The target was 2-amino-4-hydroxy-6-hydroxymethyldihydropteridine pyrophosphokinase from Sphingorhabdus.

Target sequence: MTHATTQLYIIALGSNQYLPKYGGPDKILMRAAEILECDEIDVLSFSKIITSRAIGPSKRNYANAAALICTPLPPQKLLRHLKNTENLFGRKSRKGADIGQKWRSRPLDLDIITWSGGCFVGDSPSLIIPHPMMTNRDFVLGPAAQIAGKWRDPHSGFSISQIFFQKNRSKPLDQFGKGL

Starting minibinder sequence: MSESEDELEEKLERIEFVLDNLFLLLDSAKKKKEENGGKMSPKTAKAYQKVIKQYFEQLLEYLR

Modelled complex:
Amino acid sequence: MTHATTQLYIIALGSNQYLPKYGGPDKILMRAAEILECDEIDVLSFSKIITSRAIGPSKRNYANAAALICTPLPPQKLLRHLKNTENLFGRKSRKGADIGQKWRSRPLDLDIITWSGGCFVGDSPSLIIPHPMMTNRDFVLGPAAQIAGKWRDPHSGFSISQIFFQKNRSKPLDQFGKGL
Amino acid sequence: MSESEDELEEKLERIEFVLDNLFLLLDSAKKKKEENGGKMSPKTAKAYQKVIKQYFEQLLEYLR
């Protein structure tokens, strides 16, 4: 059978770097979304980019977004594609770096968050879907809820929007304008 | 028979999964159109249509 079935994924995008070619973290994510779209991958929806100031000595801005994509690629082939995309942004994997610090300064992070096939566990390369940290990260849940909030987590049965709302229901929204 | 009940339950679970994905896609497409003033590029529209049709065909297969 040569007929490939189209898959859906939520992809999380993150950056906290500046690249002379592209600009700050938000511009890196915009460029990554453009490159991600190709003959085999359609980006159906792309969230607003959430930016925040880094806390700590670096003071670098951080940017996060999510994308809903469709593709015939199964999980591990998609992971390979995402790794290749990350490398285009100067991951410094081994080429010009003969020191052991090159992989700590990655300009772009791409993660598979959810898959229309449900759960996936692979070990060559290692891949777990849904992403184990999905429910712990508001910077993943918020953007994902914006574009695909009805997506159900196969482990809990709750939608991404339900998970995100429950984590944030006790915040004092009425004290500070928009966050009232 | 319990084996026949297990086959039906498994089929119903697969149907529910397909319906959940269809609901997700329809909601996503609606939100996409609302953000763009009721417009969607032809390429994006074709991508949604292809995936929605694929899930609908899977649903029909399970109903045989």

Nothing was measured at the bench; all structures and effects on binding were computed predictions.

## Design 1: positions 20 and 23

Carrying Asp20→Asn/Phe23→Glu, the binder was predicted to attach more firmly than the starting sequence. In helix 1, Asn20 gave up the aspartate's salt bridge to target Arg152 but still rested against it. Phe23 had only grazed target Lys150, whereas Glu23 lay against it and paired with its charge. Binder Ser28 also gained a hydrogen bond to the backbone of target Ile147. The new charge pair may have outweighed the lost one, although neither mutation was tried alone. This design became the parent sequence.

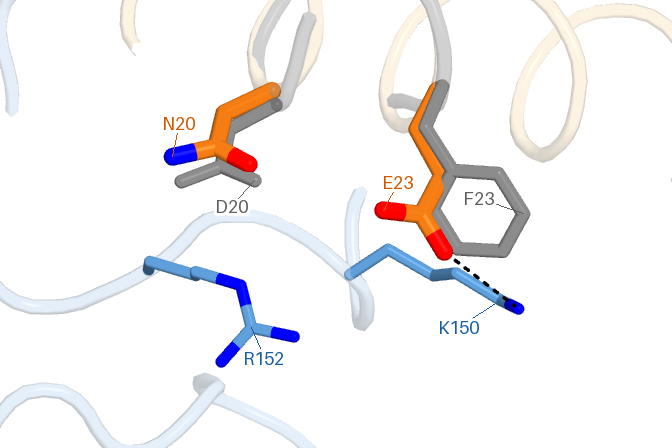
Phe23→Glu and Asp20→Asn near target Lys150 and Arg152, with old side chains gray, new ones orange and target residues blue. These views use one predicted model apiece and draw its polar contacts as dashes; the discussion ignores those that don't recur across predictions.

## Design 2: positions 21, 24 and 55

Compared with the parent sequence, the binder carrying Asn21→Gln/Leu24→Glu/Tyr55→Met showed a large loss of predicted affinity. Gln21 reached target Trp151, and Met55 in helix 2 kept the tyrosine's contact with target Leu8. Leu24 had sat against target Ala148 and Trp151; Glu24 touched target Ala148 and Lys150 and hydrogen-bonded to the backbone of Lys150 and Trp151. Elsewhere in the binder, Asn20 and Asp27 gained polar contacts and Ser28 lost its hydrogen bond. Partly burying a charge in place of leucine may have cost more than the new bonds returned, but the mutations were not separated. None was kept.

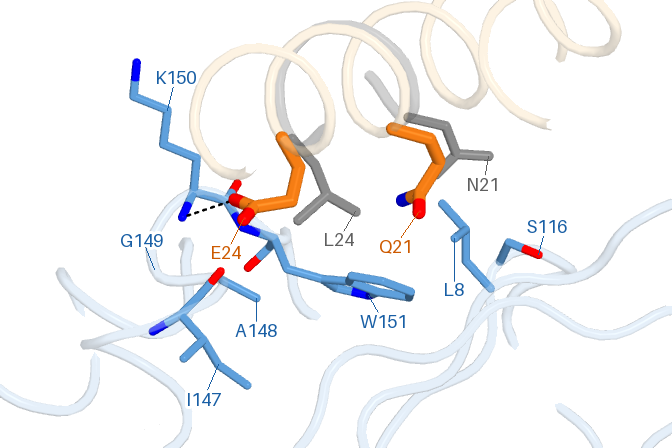
Leu24→Glu and Asn21→Gln with target Leu8, Ser116 and the stretch from Ile147 to Trp151.

## Design 3: positions 47 and 48

Ala47→Val/Tyr48→Lys greatly weakened predicted binding. In helix 2 of the parent sequence, Ala47 lay against target Asp42 and Tyr48 against target Leu44. The variant could not be placed reliably on the target, so its contacts were unknown. Crowding by valine and loss of the aromatic ring were both plausible causes. The parent sequence stayed.

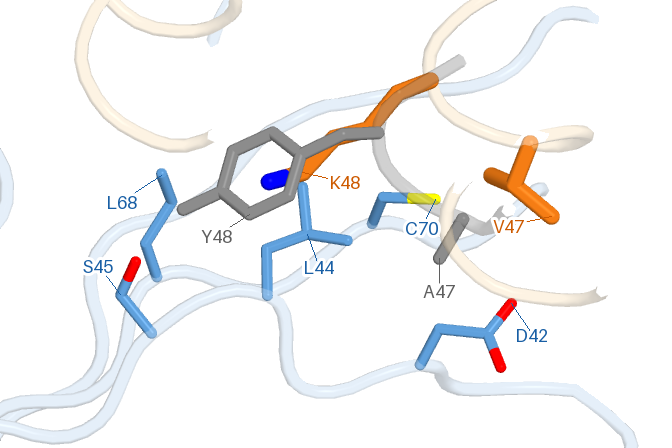
Tyr48→Lys and Ala47→Val with target Asp42, Leu44, Ser45, Leu68 and Cys70.

## Design 4: position 48

The Tyr48→Leu variant, built from the parent sequence, was predicted to be by far the weaker binder. Replacing the ring that had rested on target Leu44 was enough to leave the binding arrangement uncertain. Hydrophobicity alone therefore seemed insufficient here, and the ring's reach or flat face probably mattered. Tyr48 was retained.

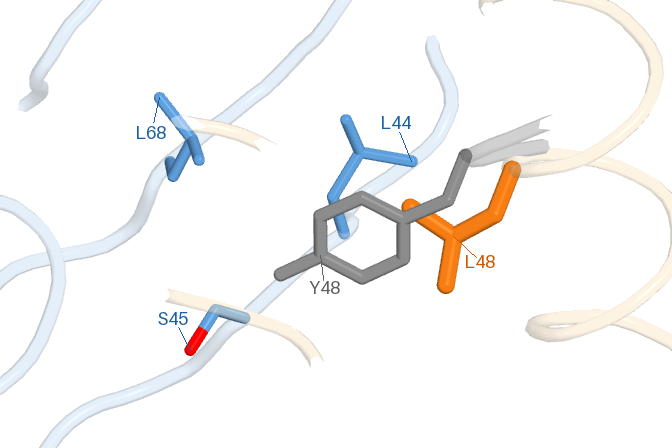
Tyr48→Leu with target Leu44, Ser45 and Leu68.

## Design 5: positions 23 and 27

With Glu23→Leu/Asp27→Glu, the binder was expected to hold the target much less firmly than the parent sequence did. Leu23 lost the salt bridge to target Lys150 and found no lasting contact, while Glu27 touched that lysine as the aspartate had. Binder Ser28 lost its bond to the backbone of target Ile147. Removing the charge at position 23 was the likelier cause, though it was not isolated. Both mutations were dropped.

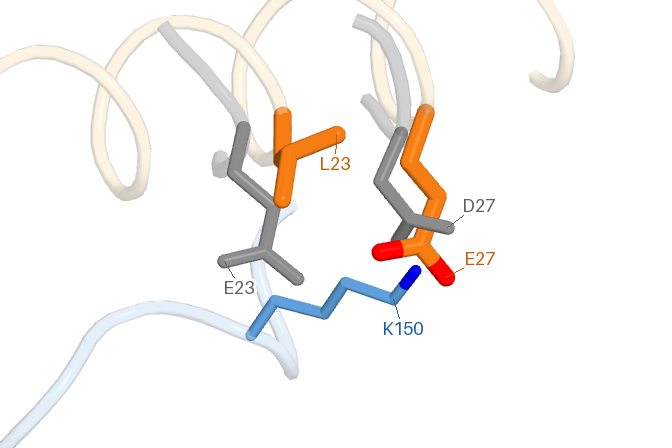
Asp27→Glu and Glu23→Leu beside target Lys150.

## Design 6: position 21

Relative to the parent sequence, the binder carrying Asn21→Leu gained predicted affinity. The asparagine in helix 1 had scarcely reached target Ser116, but leucine settled against both Ser116 and Trp151. Binder Asn20 also gained hydrogen bonds to the backbone of target Lys150 and Arg152, and binder Asp27 a salt bridge to target Lys150. A nonpolar side chain probably suited the tryptophan's surface and helped seat the helix. This design became the parent sequence.

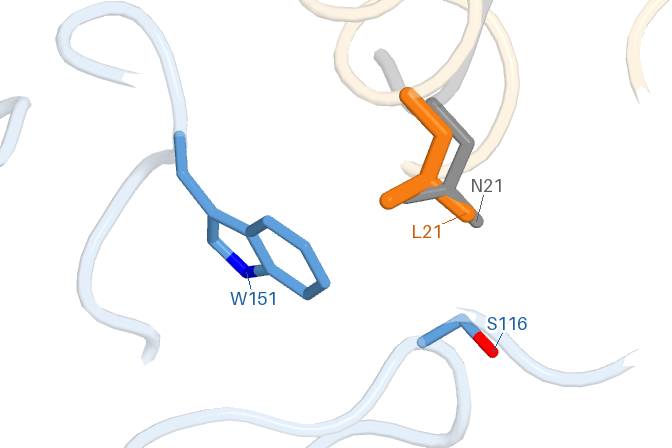
Asn21→Leu beside target Ser116 and Trp151.

## Design 7: positions 24, 43 and 59

Leu24→Val/Lys43→Arg/Leu59→Ala strengthened modelled binding. Val24 kept the leucine's contacts with target Lys150 and Trp151 and added Ala148. In helix 2, Arg43 preserved the lysine's salt bridges to target Glu37 and Asp42, leaned on Glu37, and hydrogen-bonded to the backbone of target Cys38 and Ile41. Position 59 had no persistent target contact before or after, and binder Ser28 lost its bond to target Ile147.

Arginine's broad guanidinium group can engage carboxylates and backbone carbonyls at once, which could explain the gain, but no design isolated it. All three mutations passed into the parent sequence.

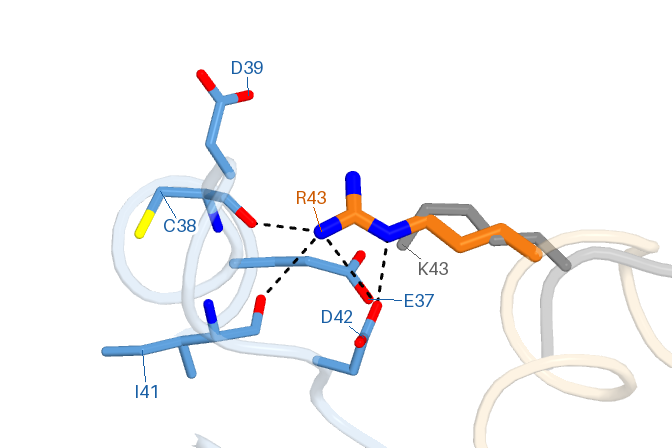
Lys43→Arg with target Glu37, Cys38, Asp39, Ile41 and Asp42.

## Design 8: positions 23, 48 and 54

Built from the new parent sequence, the Glu23→Lys/Tyr48→Arg/Gln54→Arg variant was computed to be a much weaker binder. Lys23 replaced the salt bridge to target Lys150 with a meeting of like charges. Arg54, in helix 2, lost the glutamine's backbone hydrogen bond to target Thr6 and only brushed target Ala4 and Thr6. Arg48 kept the tyrosine's packing and backbone hydrogen bond at target Leu44, and both it and binder Ser28 bonded to target Ser45. Repulsion, the lost bond and the missing ring could each have contributed. The variant was discarded.

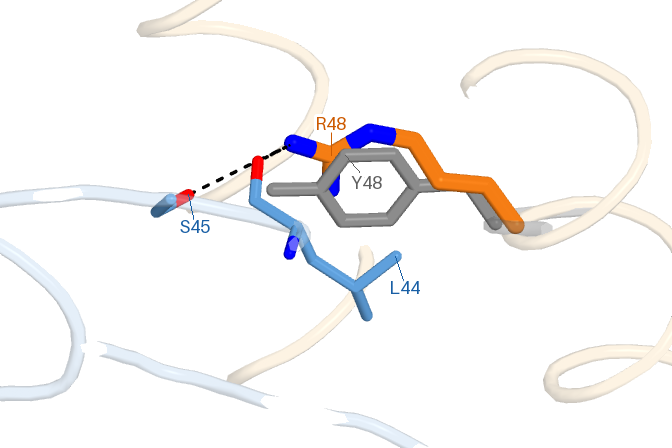
Tyr48→Arg beside target Leu44 and Ser45.

## Design 9: position 58

Carrying Gln58→Leu, the binder was predicted to attach about as firmly as the parent sequence. Neither side chain at this helix 2 position stayed in touch with the target, so the added hydrophobic surface apparently had nothing to cover. Gln58 remained.

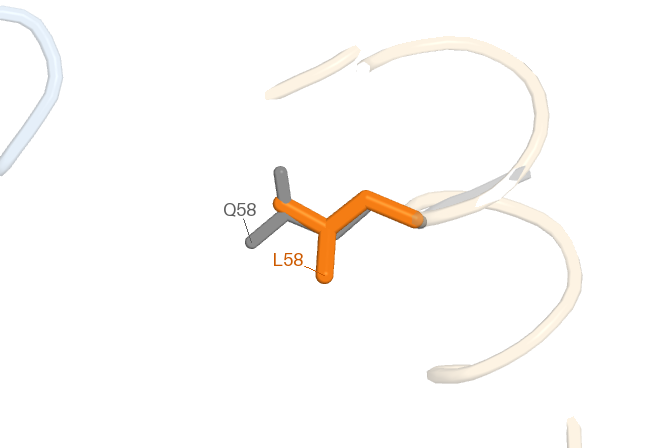
Gln58→Leu, with no target residue near enough to be drawn.

## Design 10: position 48

Against the parent sequence, the binder with Tyr48→Val showed a loss of computed affinity. Tyrosine had covered target Leu44 and hydrogen-bonded to its backbone, whereas valine hardly reached it and was probably too short. Binder Tyr55 also lost its bond to the backbone of target Thr6. The contacts did not explain why the penalty was milder than leucine's in an earlier parent sequence. The mutation was dropped.

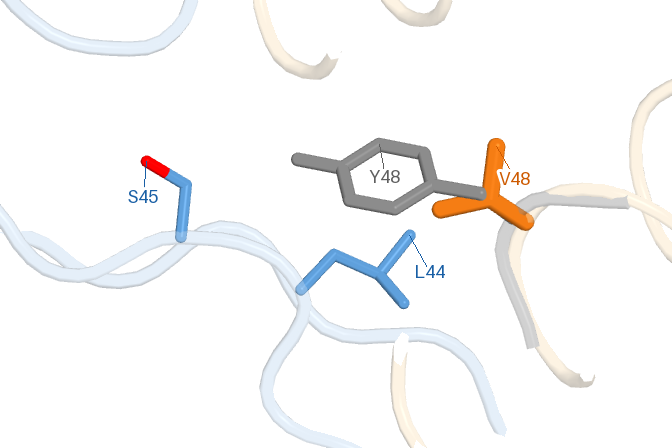
Tyr48→Val beside target Leu44 and Ser45.

## Design 11: position 55

Tyr55→Phe left predicted binding essentially unchanged. Removing the hydroxyl eliminated hydrogen bonds to target Ser116 and the backbone of target Thr6, but the ring still lay against target Leu8 and also rested on Ser116. Those bonds seemed to add little, perhaps because they merely replaced bonds to water. The parent sequence kept Tyr55.

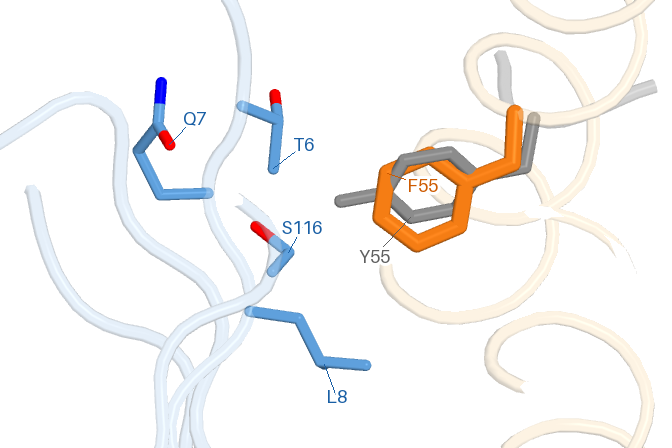
Tyr55→Phe with target Thr6, Gln7, Leu8 and Ser116.

## Design 12: position 51

The Val51→Met variant of the parent sequence was modelled as neither clearly stronger nor weaker. In helix 2, methionine kept the valine's contacts with target Thr6 and Leu8 and extended to target Cys70. However, binder Tyr55 lost its hydrogen bond to target Thr6 and its contact with Leu8. The longer side chain appeared to gain at its neighbor's expense, and it was not adopted.

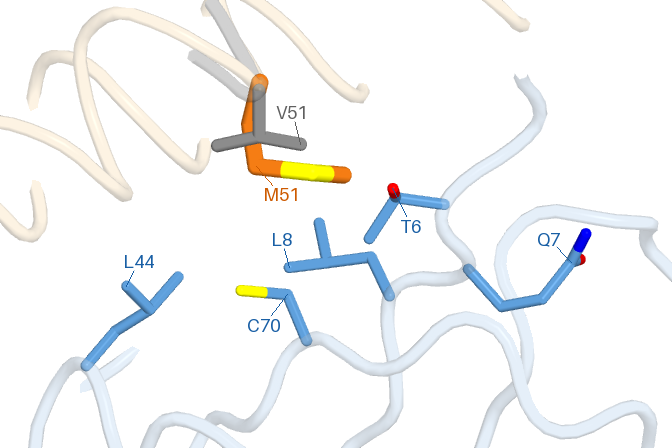
Val51→Met with target Thr6, Gln7, Leu8, Leu44 and Cys70.

## Design 13: positions 28, 51 and 61

With Ser28→Ala/Val51→Met/Glu61→Asp, the binder was expected to attach with about the same firmness as the parent sequence. Ala28, like serine, only skimmed target Ser45, Leu68 and Ile147, and neither acid at position 61 held a target contact. Met51 again reached target Cys70 while binder Tyr55 lost its hold on target Thr6 and Leu8. A new hydrogen bond from binder Tyr48 to target Ser45 brought no evident net benefit. Nothing was carried forward.

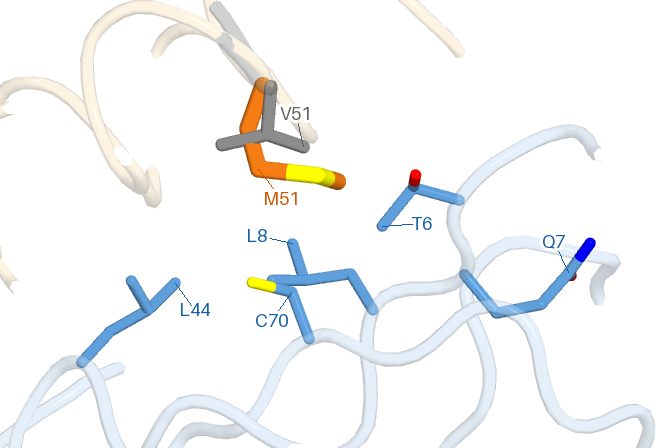
Val51→Met among target Thr6, Gln7, Leu8, Leu44 and Cys70.

## Design 14: position 48

In comparison to the parent sequence, the binder carrying Tyr48→Phe showed no real change in predicted affinity. Phenylalanine stayed against target Leu44 without the backbone hydrogen bond, and binder Ser28 regained its bond to target Ile147. Taken with the leucine and valine results, this suggested that the aromatic ring mattered more than its hydroxyl. The parent sequence stood.

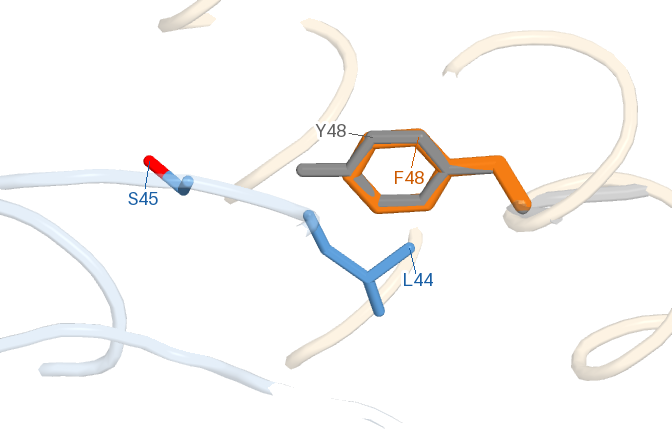
Tyr48→Phe beside target Leu44 and Ser45.

## Design 15: positions 51 and 57

Val51→Met/Glu57→Asp left computed binding about where it was. Position 57 in helix 2 had no stable target partner with either acid. Met51 once more added target Cys70 as binder Tyr55 let go of target Thr6 and Leu8, apparently an even trade. Neither mutation was kept.

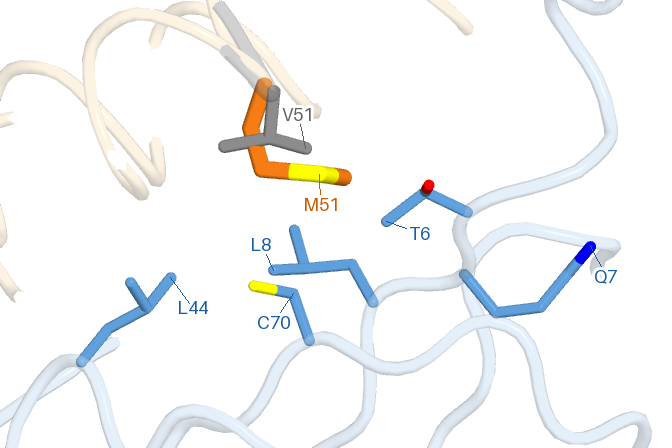
Val51→Met near target Thr6, Gln7, Leu8, Leu44 and Cys70.

## Final sequence

Design 7 was the best overall, carrying Asp20→Asn/Asn21→Leu/Phe23→Glu/Leu24→Val/Lys43→Arg/Leu59→Ala. Its predicted binding was far better than that of the starting sequence, and its interface was modelled with confidence.

Final binder sequence: MSESEDELEEKLERIEFVLNLLEVLLDSAKKKKEENGGKMSPRTAKAYQKVIKQYFEQALEYLR

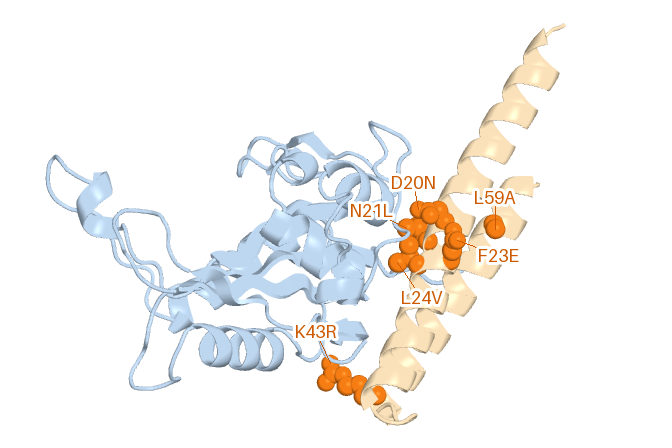
The whole final complex, with the target pale blue, the binder pale orange and side chains that differ from the start as orange spheres.

## What the predictions favored

On binder helix 1, the predictions favored nonpolar side chains against target Trp151, with polar ones alongside. Leucine at 21 was the only improvement traced to a single mutation, and leucine or valine suited position 24. In the best design, binder Glu23 and Asp27 paired with target Lys150, and binder Asn20 bonded to the nearby target backbone. Binder Phe17 covered target Ser116 to Gly118 and binder Leu25 met target Leu8, though neither was varied.

On helix 2, the clearest preference was for an aromatic ring at 48, either tyrosine or phenylalanine, over target Leu44. The best design also placed Arg43 by the target's acidic Glu37 and Asp42, a small Ala47 against target Asp42, and Gln54 at the backbone of target Thr6; evidence for these came only from combined mutations. Near target Leu8, valine or methionine at 51 and tyrosine or phenylalanine at 55 served about equally.

The predictions argued against leucine or valine at 48. Less certainly, since other mutations accompanied them, they disfavored a charge at 24 or 48, loss of the acid at 23, and arginine at 54. Mutations off the interface at 57, 58 and 61 offered no apparent gain, and extra contacts did not by themselves ensure stronger predicted binding.